# Mutating a minibinder against a DUF1244 protein

The target was a DUF1244 domain-containing protein from Gammaproteobacteria.

Target sequence: MDEHTQIELEAAAFRHLVGFLQEKTDVQNIDLMNLAGFCRNCLSKWYMAAAEERGITLDYEEAREII

Starting binder: SRRAVRLARRLLRIERRYGDSPEMKRIVRKLRRAIRRGDPLAIIDAALEAYTDMRDAVEKEPGNRRIRRFFRRYKRLFEKLVAEYYEIRRRNQ

Modelled complex:
């Protein structure tokens, strides 16, 4: 499997994770943090960090809107 | 809850001393607004963002004693706020 296809699969899995967590409306971010050490906000912050590494300027609200 | 608001005000003070990056300023505004509303869920959500930022900063710079001290103080109060939040949530069931 080539690198391009692997990246596409990872992106699809990430988008699925985001949607899955959004649908869990009865699970609060503090519940996730206590259980797993991360919450929905972490996904946006990780996306921001990846953008920063590539010289792309995003703020938190922009990252939330993409995610 | 009076106790949640008191804890949140202490956390806010730590956040303001920690730094003034755009991200931290946004979080300070969010927590200040949540305190004004007296909304326990909004308070815990805002505080959690700062907790996560400080934790991540410690992981990125494990030798930075200033960041570790801020996180240690923040975490201790944050854990009390978490306990208070769950008590409030239990009562409202």

All structures and binding outcomes described here were computed, and none was measured experimentally.

## Round 1

The binder was mutated at four positions: Arg26 to Ala, Ile44 to Arg, Tyr51 to Arg and Phe78 to Asp. This variant was predicted to bind far worse than the starting design, which remained the incumbent.

No reliable complex emerged. Binder Arg26 had rested against target Tyr60, and binder Ile44 and Phe78 against target Ile30, while Tyr51 had no consistent partner. Placing charges beside a hydrophobic side chain was plausibly costly, but no single mutation could be blamed.

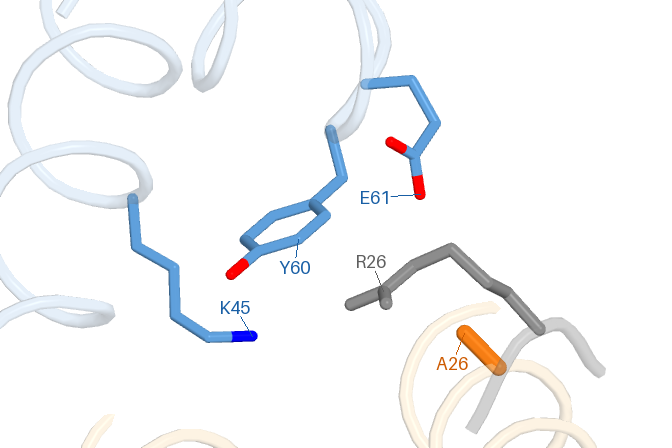
Binder Arg26 to Ala, overlaid on the earlier pose near target Lys45, Tyr60 and Glu61, with the old side chain gray, the new one orange and target residues blue. Dashes in these pictures mark polar contacts in a single prediction; the discussion ignores those that don't recur across predictions.

## Round 2

Calculations indicated that combining Asp53 to Tyr, Arg55 to Gln and Phe78 to Val disfavored complex formation, and the incumbent stayed.

In the binder's third helix, Tyr53 replaced a salt bridge to target Lys45 with simple packing. Gln55 lost the arginine's contact with target Met33 and its hydrogen bond to the backbone of target Gly37. In the fourth helix, Val78 no longer reached target Ile30. Small gains at binder Thr52 and Asp56 apparently did not compensate.

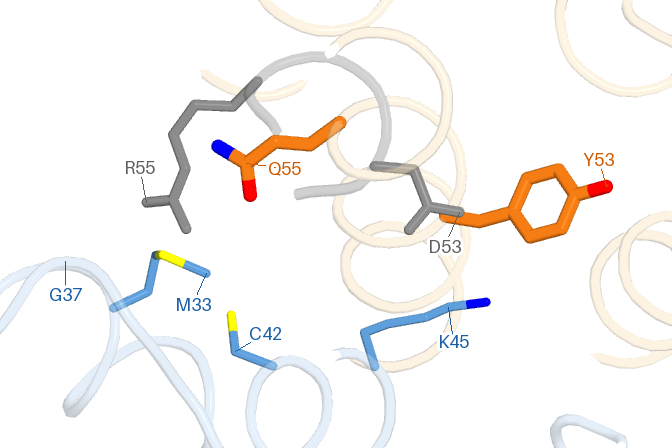
Binder Arg55 to Gln and Asp53 to Tyr, with target Met33, Gly37, Cys42 and Lys45.

## Round 3

When edited by Ile27 to Gln, Leu48 to Ser, Tyr51 to Arg and Arg89 to Ile, the binder was expected to bind much less strongly. The set was discarded.

The complex could not be modelled with confidence. Binder Leu48 had nestled among target Asn29, Ile30, Met33 and Cys39, a surface that a small, polar serine would cover poorly. Isoleucine also could not reproduce the salt bridge from binder Arg89 to target Asp31. Either loss may have contributed.

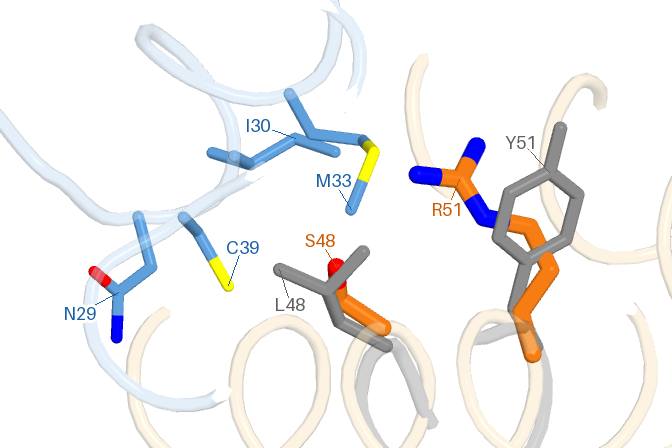
Binder Leu48 to Ser and Tyr51 to Arg, overlaid on the earlier pose beside target Asn29, Ile30, Met33 and Cys39.

## Round 4

With Thr52 to Leu, the binder was predicted to grip the target better, and this variant became the incumbent.

The threonine, in the third helix, had only grazed target Met33 and Cys42. Leucine lay against both and also reached target Lys45. Better nonpolar packing probably outweighed two losses: binder Leu48 left target Ile30, and binder Arg55 lost its bond to target Gly37.

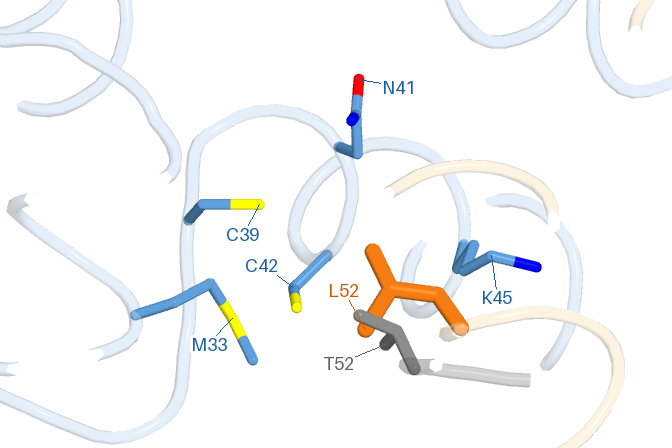
Binder Thr52 to Leu, with target Met33, Cys39, Asn41, Cys42 and Lys45.

## Round 5

Asp53 to Asn proved neutral for predicted binding and was not adopted.

The salt bridge to target Lys45 became a hydrogen bond, and binder Glu23 approached the similarly charged target Glu61. The unchanged outcome suggested that position 53 did not need a negative charge.

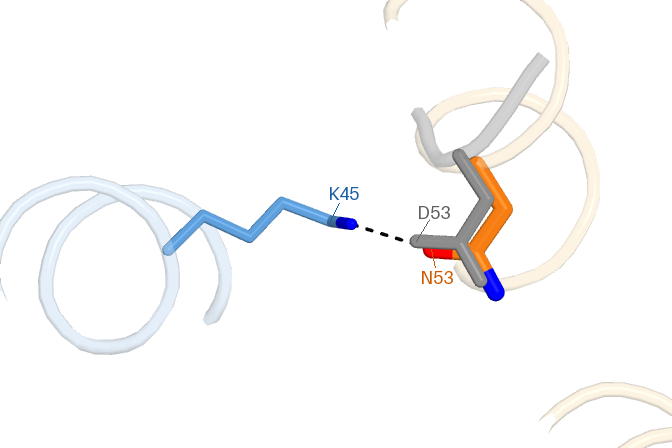
Binder Asp53 to Asn, with target Lys45.

## Round 6

With Leu41 to Arg, predicted binding held steady, so the incumbent was retained.

Both side chains leaned against target Gln28, presumably because arginine's aliphatic stem could stand in for leucine. Binder Tyr51 gained contact with target Met33, and binder Arg55 and Tyr85 gained hydrogen bonds to target Gly37 and Gln28, respectively, without evident benefit.

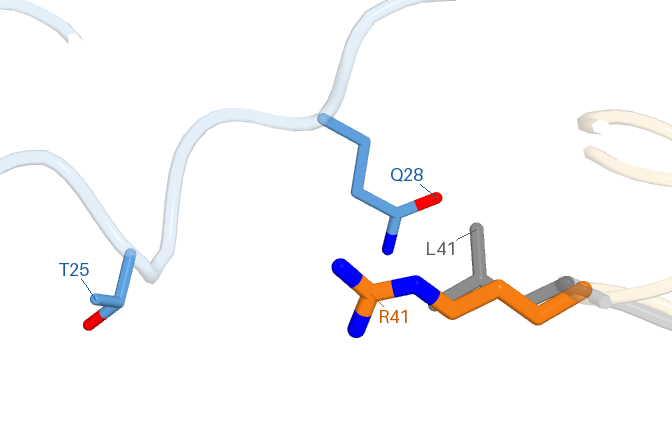
Binder Leu41 to Arg, with target Thr25 and Gln28.

## Round 7

For the Asn64 to Asp variant, the modelled interface bound no differently, and the mutation was set aside.

This binder position lay in a loop, and neither residue engaged the target consistently, which probably explained its indifference to charge.

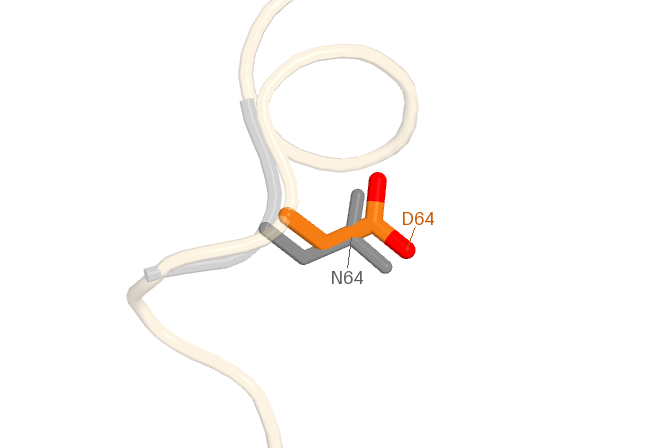
Binder Asn64 to Asp, with no target residue near enough to be drawn.

## Round 8

Calculations indicated that Ile44 to Phe disfavored complex formation, leaving the incumbent in place.

The phenylalanine still touched target Ile30, and the incidental gains of round 6 reappeared. However, binder Glu23 and Arg26, in the second helix, both lost contact with target Tyr60. The rigid ring may have shifted how the binder sat.

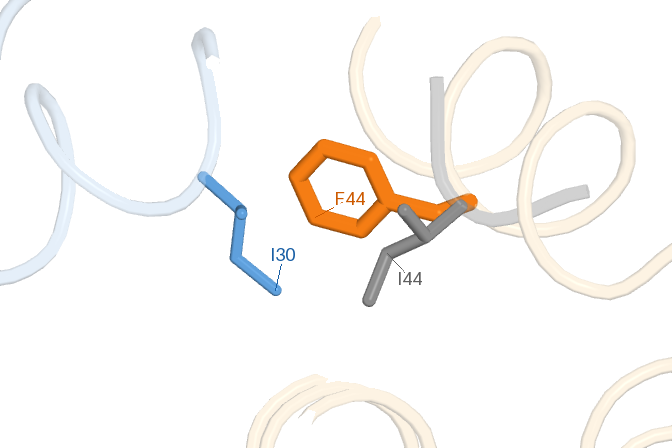
Binder Ile44 to Phe, with target Ile30.

## Round 9

When edited by Leu41 to Arg, Ile44 to Met, Leu52 to Val and Asp53 to Asn, the binder was expected to bind more strongly. All four mutations passed into the new incumbent.

Binder Arg41 and Met44 preserved the contacts with target Gln28 and Ile30, respectively. Val52 kept target Cys42 but exchanged target Met33 and Lys45 for Asn41. Asn53 only brushed target Lys45, which now formed a salt bridge with binder Glu23, and binder Leu48 regained target Ile30. Arg41 and Asn53 had each been neutral alone, pointing toward Met44, Val52 or a combined effect.

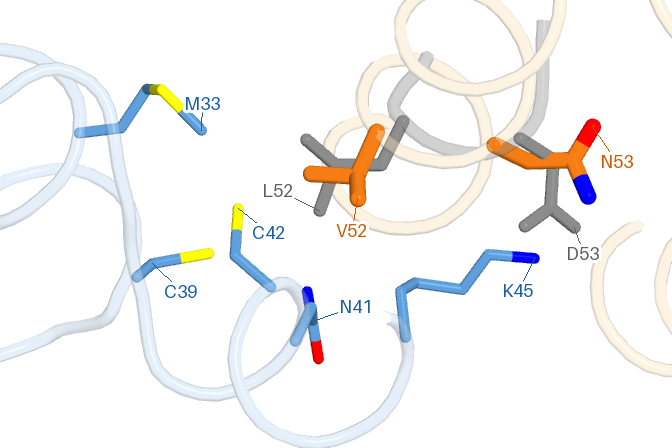
Binder Leu52 to Val and Asp53 to Asn, with target Met33, Cys39, Asn41, Cys42 and Lys45.

## Round 10

With Tyr86 to Asn, the binder was predicted to grip the target about as well as before. The incumbent kept its tyrosine.

From the fourth helix, Tyr86 had touched target Ile30 and hydrogen-bonded to target Asp31 and Asn34. The shorter asparagine lost these contacts. Water may have satisfied the polar groups about equally well, although the contacts alone did not explain the tolerance.

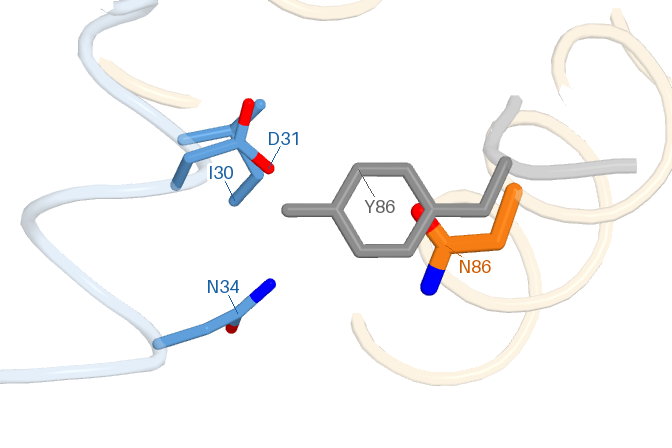
Binder Tyr86 to Asn, with target Ile30, Asp31 and Asn34.

## Round 11

The combination of Glu49 to Gln, Phe78 to Ile and Val82 to Leu was a heavy loser for predicted binding and was rejected.

Binder Glu49 had formed a hydrogen bond with target Tyr60 and a salt bridge with target Arg64, whereas the uncharged glutamine scarcely met either. Ile78 lost target Ile30, though Leu82 retained it. Both the lost charge and the lost aromatic ring were plausible causes.

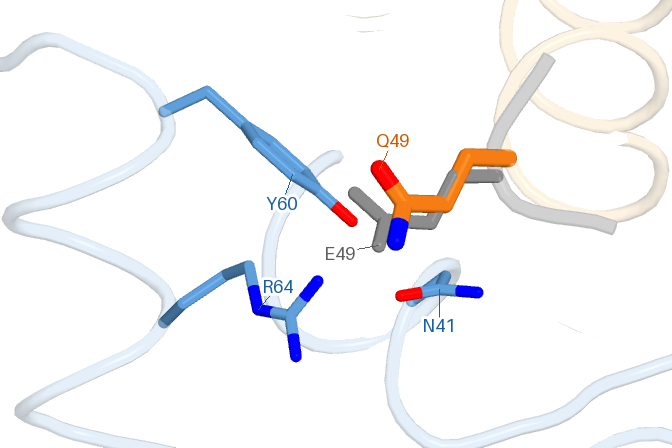
Binder Glu49 to Gln, with target Asn41, Tyr60 and Arg64.

## Round 12

With Gly19 to Ser, Arg26 to Lys and Glu79 to Lys, predicted binding improved, and this variant became the incumbent.

The contacts did not explain the gain. Binder positions 19, in a loop, and 79, in the fourth helix, had no lasting target partner before or after. Lys26 gave up the arginine's salt bridge to target Glu61 and only skimmed that residue and target Asp59.

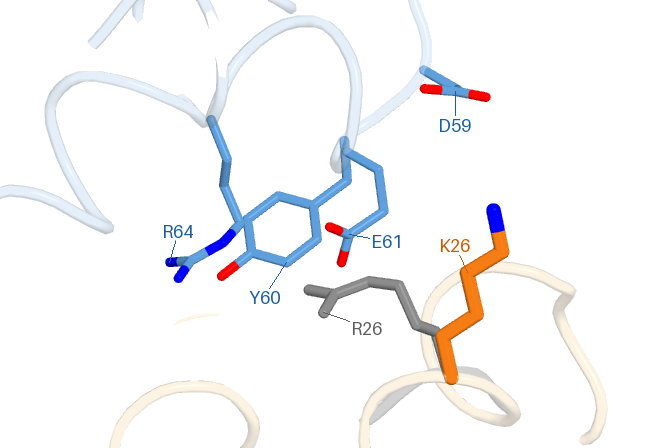
Binder Arg26 to Lys, with target Asp59, Tyr60, Glu61 and Arg64.

## Round 13

For the Arg89 to Trp variant, the modelled interface bound far worse, and the arginine stayed.

Tryptophan abolished the fourth helix's salt bridge to target Asp31 and found no replacement partner. Binder Glu49 also lost its hold on target Tyr60. This single mutation suggested that the acidic target residue was best met by a positive charge.

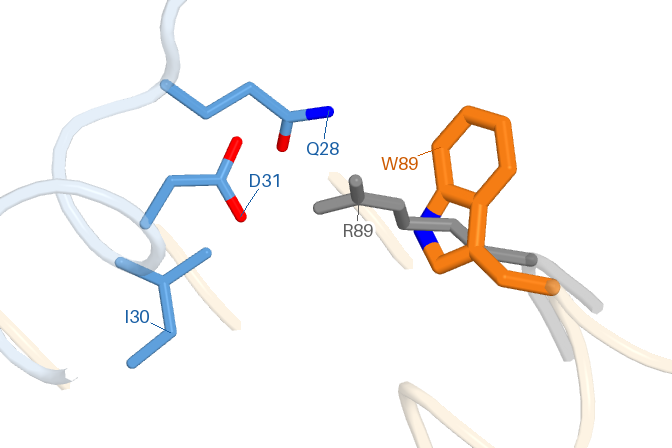
Binder Arg89 to Trp, with target Gln28, Ile30 and Asp31.

## Round 14

Calculations indicated that Leu48 to Trp strongly disfavored complex formation, so it was dropped.

No dependable binding pose was found. The leucine had fitted among target Asn29, Ile30, Met33 and Cys39, and the indole ring was probably too large for that space. Hydrophobicity alone was apparently insufficient.

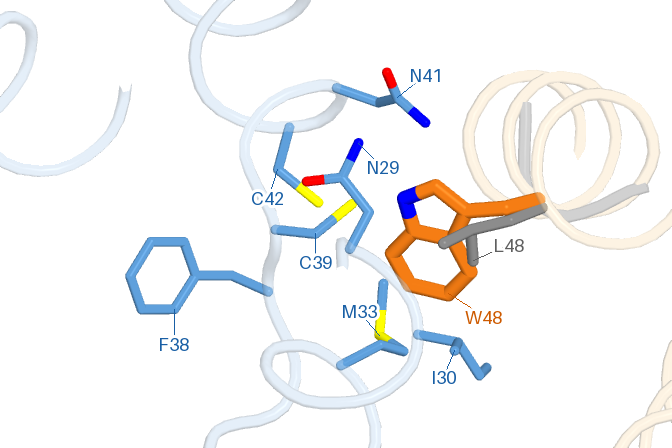
Binder Leu48 to Trp, overlaid on the earlier pose amid target residues including Asn29, Ile30, Met33 and Cys39.

## Round 15

When edited by Leu48 to Pro, Tyr85 to Val and Arg89 to Ile, the binder was expected to bind much less strongly. The incumbent stood.

The binder's placement became uncertain. Proline removed the leucine's packing and may have distorted the third helix. Valine could not supply Tyr85's hydrogen bond to target Gln28, nor isoleucine the salt bridge to target Asp31. These effects could not be separated.

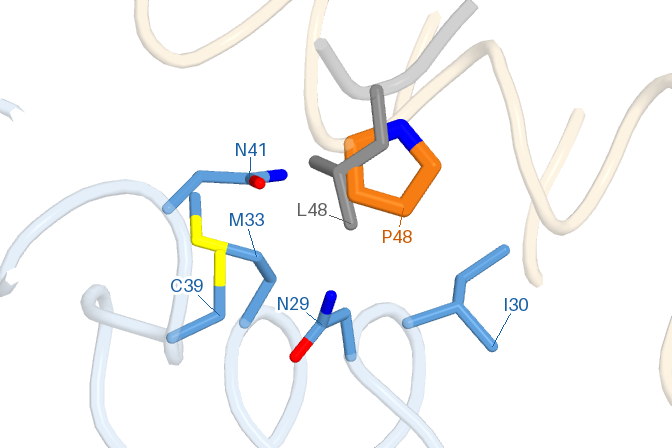
Binder Leu48 to Pro, with target Asn29, Ile30, Met33, Cys39 and Asn41.

## Round 16

With Val52 to Lys, the binder was predicted to grip the target far worse, and valine was kept.

The calculation gave no trustworthy complex. Valine had sat against target Asn41 and Cys42. A long, charged side chain probably could not be buried in a site that had accepted threonine, leucine and valine, especially near the positive target Lys45.

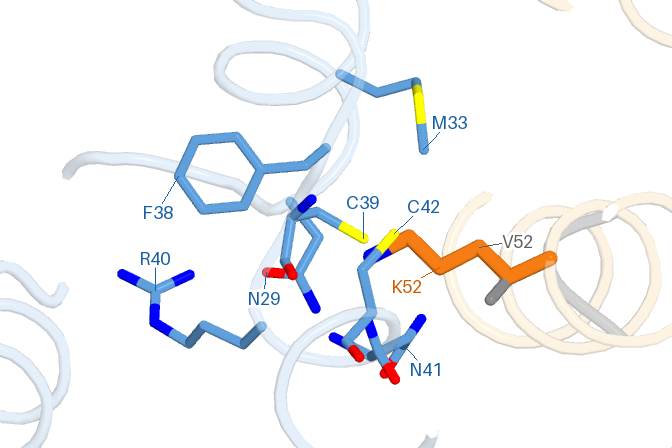
Binder Val52 to Lys, overlaid on the earlier pose amid target residues including Met33, Cys39, Asn41 and Cys42.

## Round 17

Together, Leu48 to Thr, Glu49 to Asp, Tyr51 to Phe and Asn53 to Trp were a large setback for predicted binding. None was carried forward.

Of the leucine's target partners, Thr48 retained only Asn29. Asp49 kept the salt bridge to target Arg64 but traded target Tyr60 for a hydrogen bond to target Asn41. Phe51 still touched target Met33, and Trp53 lay against target Lys45 and Tyr60. Binder Glu23 and Lys30 lost their salt bridges. Underfilling at position 48 was a plausible but unisolated cause.

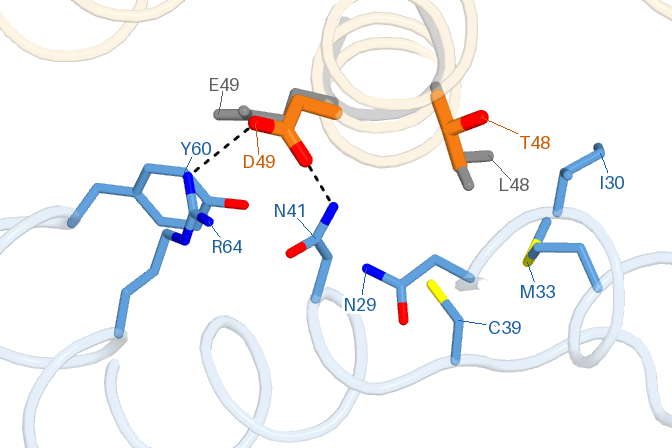
Binder Leu48 to Thr and Glu49 to Asp, with target residues including Asn29, Met33, Asn41, Tyr60 and Arg64.

## Round 18

With Lys30 to Trp, predicted binding weakened sharply, and the incumbent was unchanged.

In the second helix, the lysine had paired with target Glu61 despite lying near the positive target Arg64. Tryptophan made only glancing contact there, and binder Glu23 and Tyr51 lost target Tyr60 and Met33, respectively. The salt bridge was apparently worth more than relief from the repulsion.

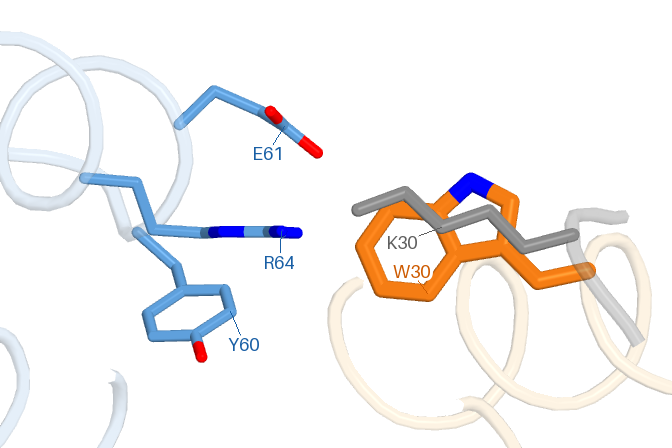
Binder Lys30 to Trp, with target Tyr60, Glu61 and Arg64.

## Round 19

For the Arg55 to Pro variant, the modelled interface bound far worse, and the mutation was rejected.

Proline lost the contact with target Met33 and the hydrogen bond to the backbone of target Gly37. Neighboring binder Tyr51 and Asp56 also lost contacts. Since round 4 had improved without that hydrogen bond, lost packing or a distorted third helix seemed likelier explanations.

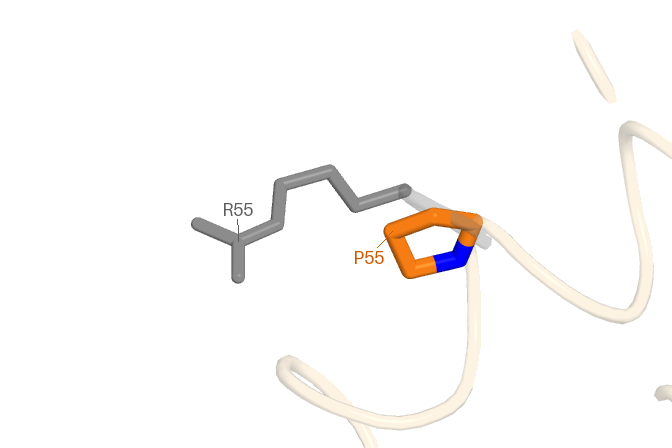
Binder Arg55 to Pro, with the old binder overlaid on the new pose and no target residue near enough to be drawn.

## What the predictions favored

The best design was the incumbent from round 12. It had a confidently modelled interface and was predicted to bind far better than the starting binder. Its mutations were Gly19 to Ser, Arg26 to Lys, Leu41 to Arg, Ile44 to Met, Thr52 to Val, Asp53 to Asn and Glu79 to Lys.

Final binder: SRRAVRLARRLLRIERRYSDSPEMKKIVRKLRRAIRRGDPRAIMDAALEAYVNMRDAVEKEPGNRRIRRFFRRYKRLFKKLVAEYYEIRRRNQ

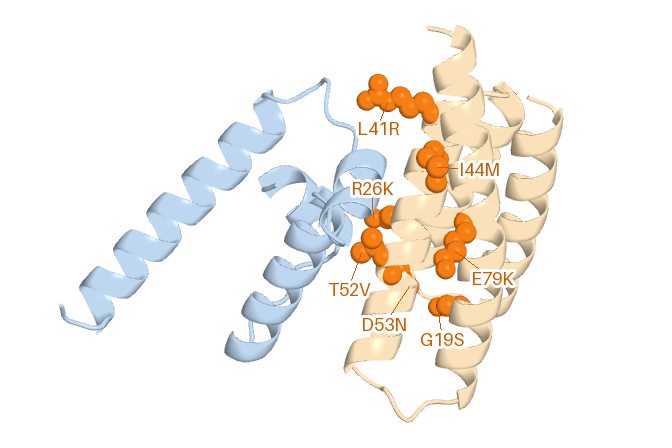
The final complex, with the target pale blue, the binder pale orange and side chains that differ from the start as orange spheres.

The predictions favored moderately sized nonpolar side chains in the binder's third helix: leucine at 48 against target Asn29, Ile30, Met33 and Cys39, and leucine or valine at 52 against target Cys42. Target Ile30 was further covered by isoleucine or methionine at binder position 44, together with binder Phe78, Val82 and Tyr85, although these last three were never mutated alone.

Around this core, the predictions favored complementary charges, with binder Arg89 facing target Asp31 and binder Lys30 facing target Glu61. They also supported, less directly, keeping binder Glu49 beside target Tyr60 and Arg64, and binder Arg55 across target Met33. Binder positions 41, 53, 64 and 86 tolerated the polar replacements tried singly.

The changes to avoid, by these predictions, were bulky rings at binder positions 44 and 48, lysine at 52, proline within the third helix, and tryptophan in place of the charged residues at 30 and 89.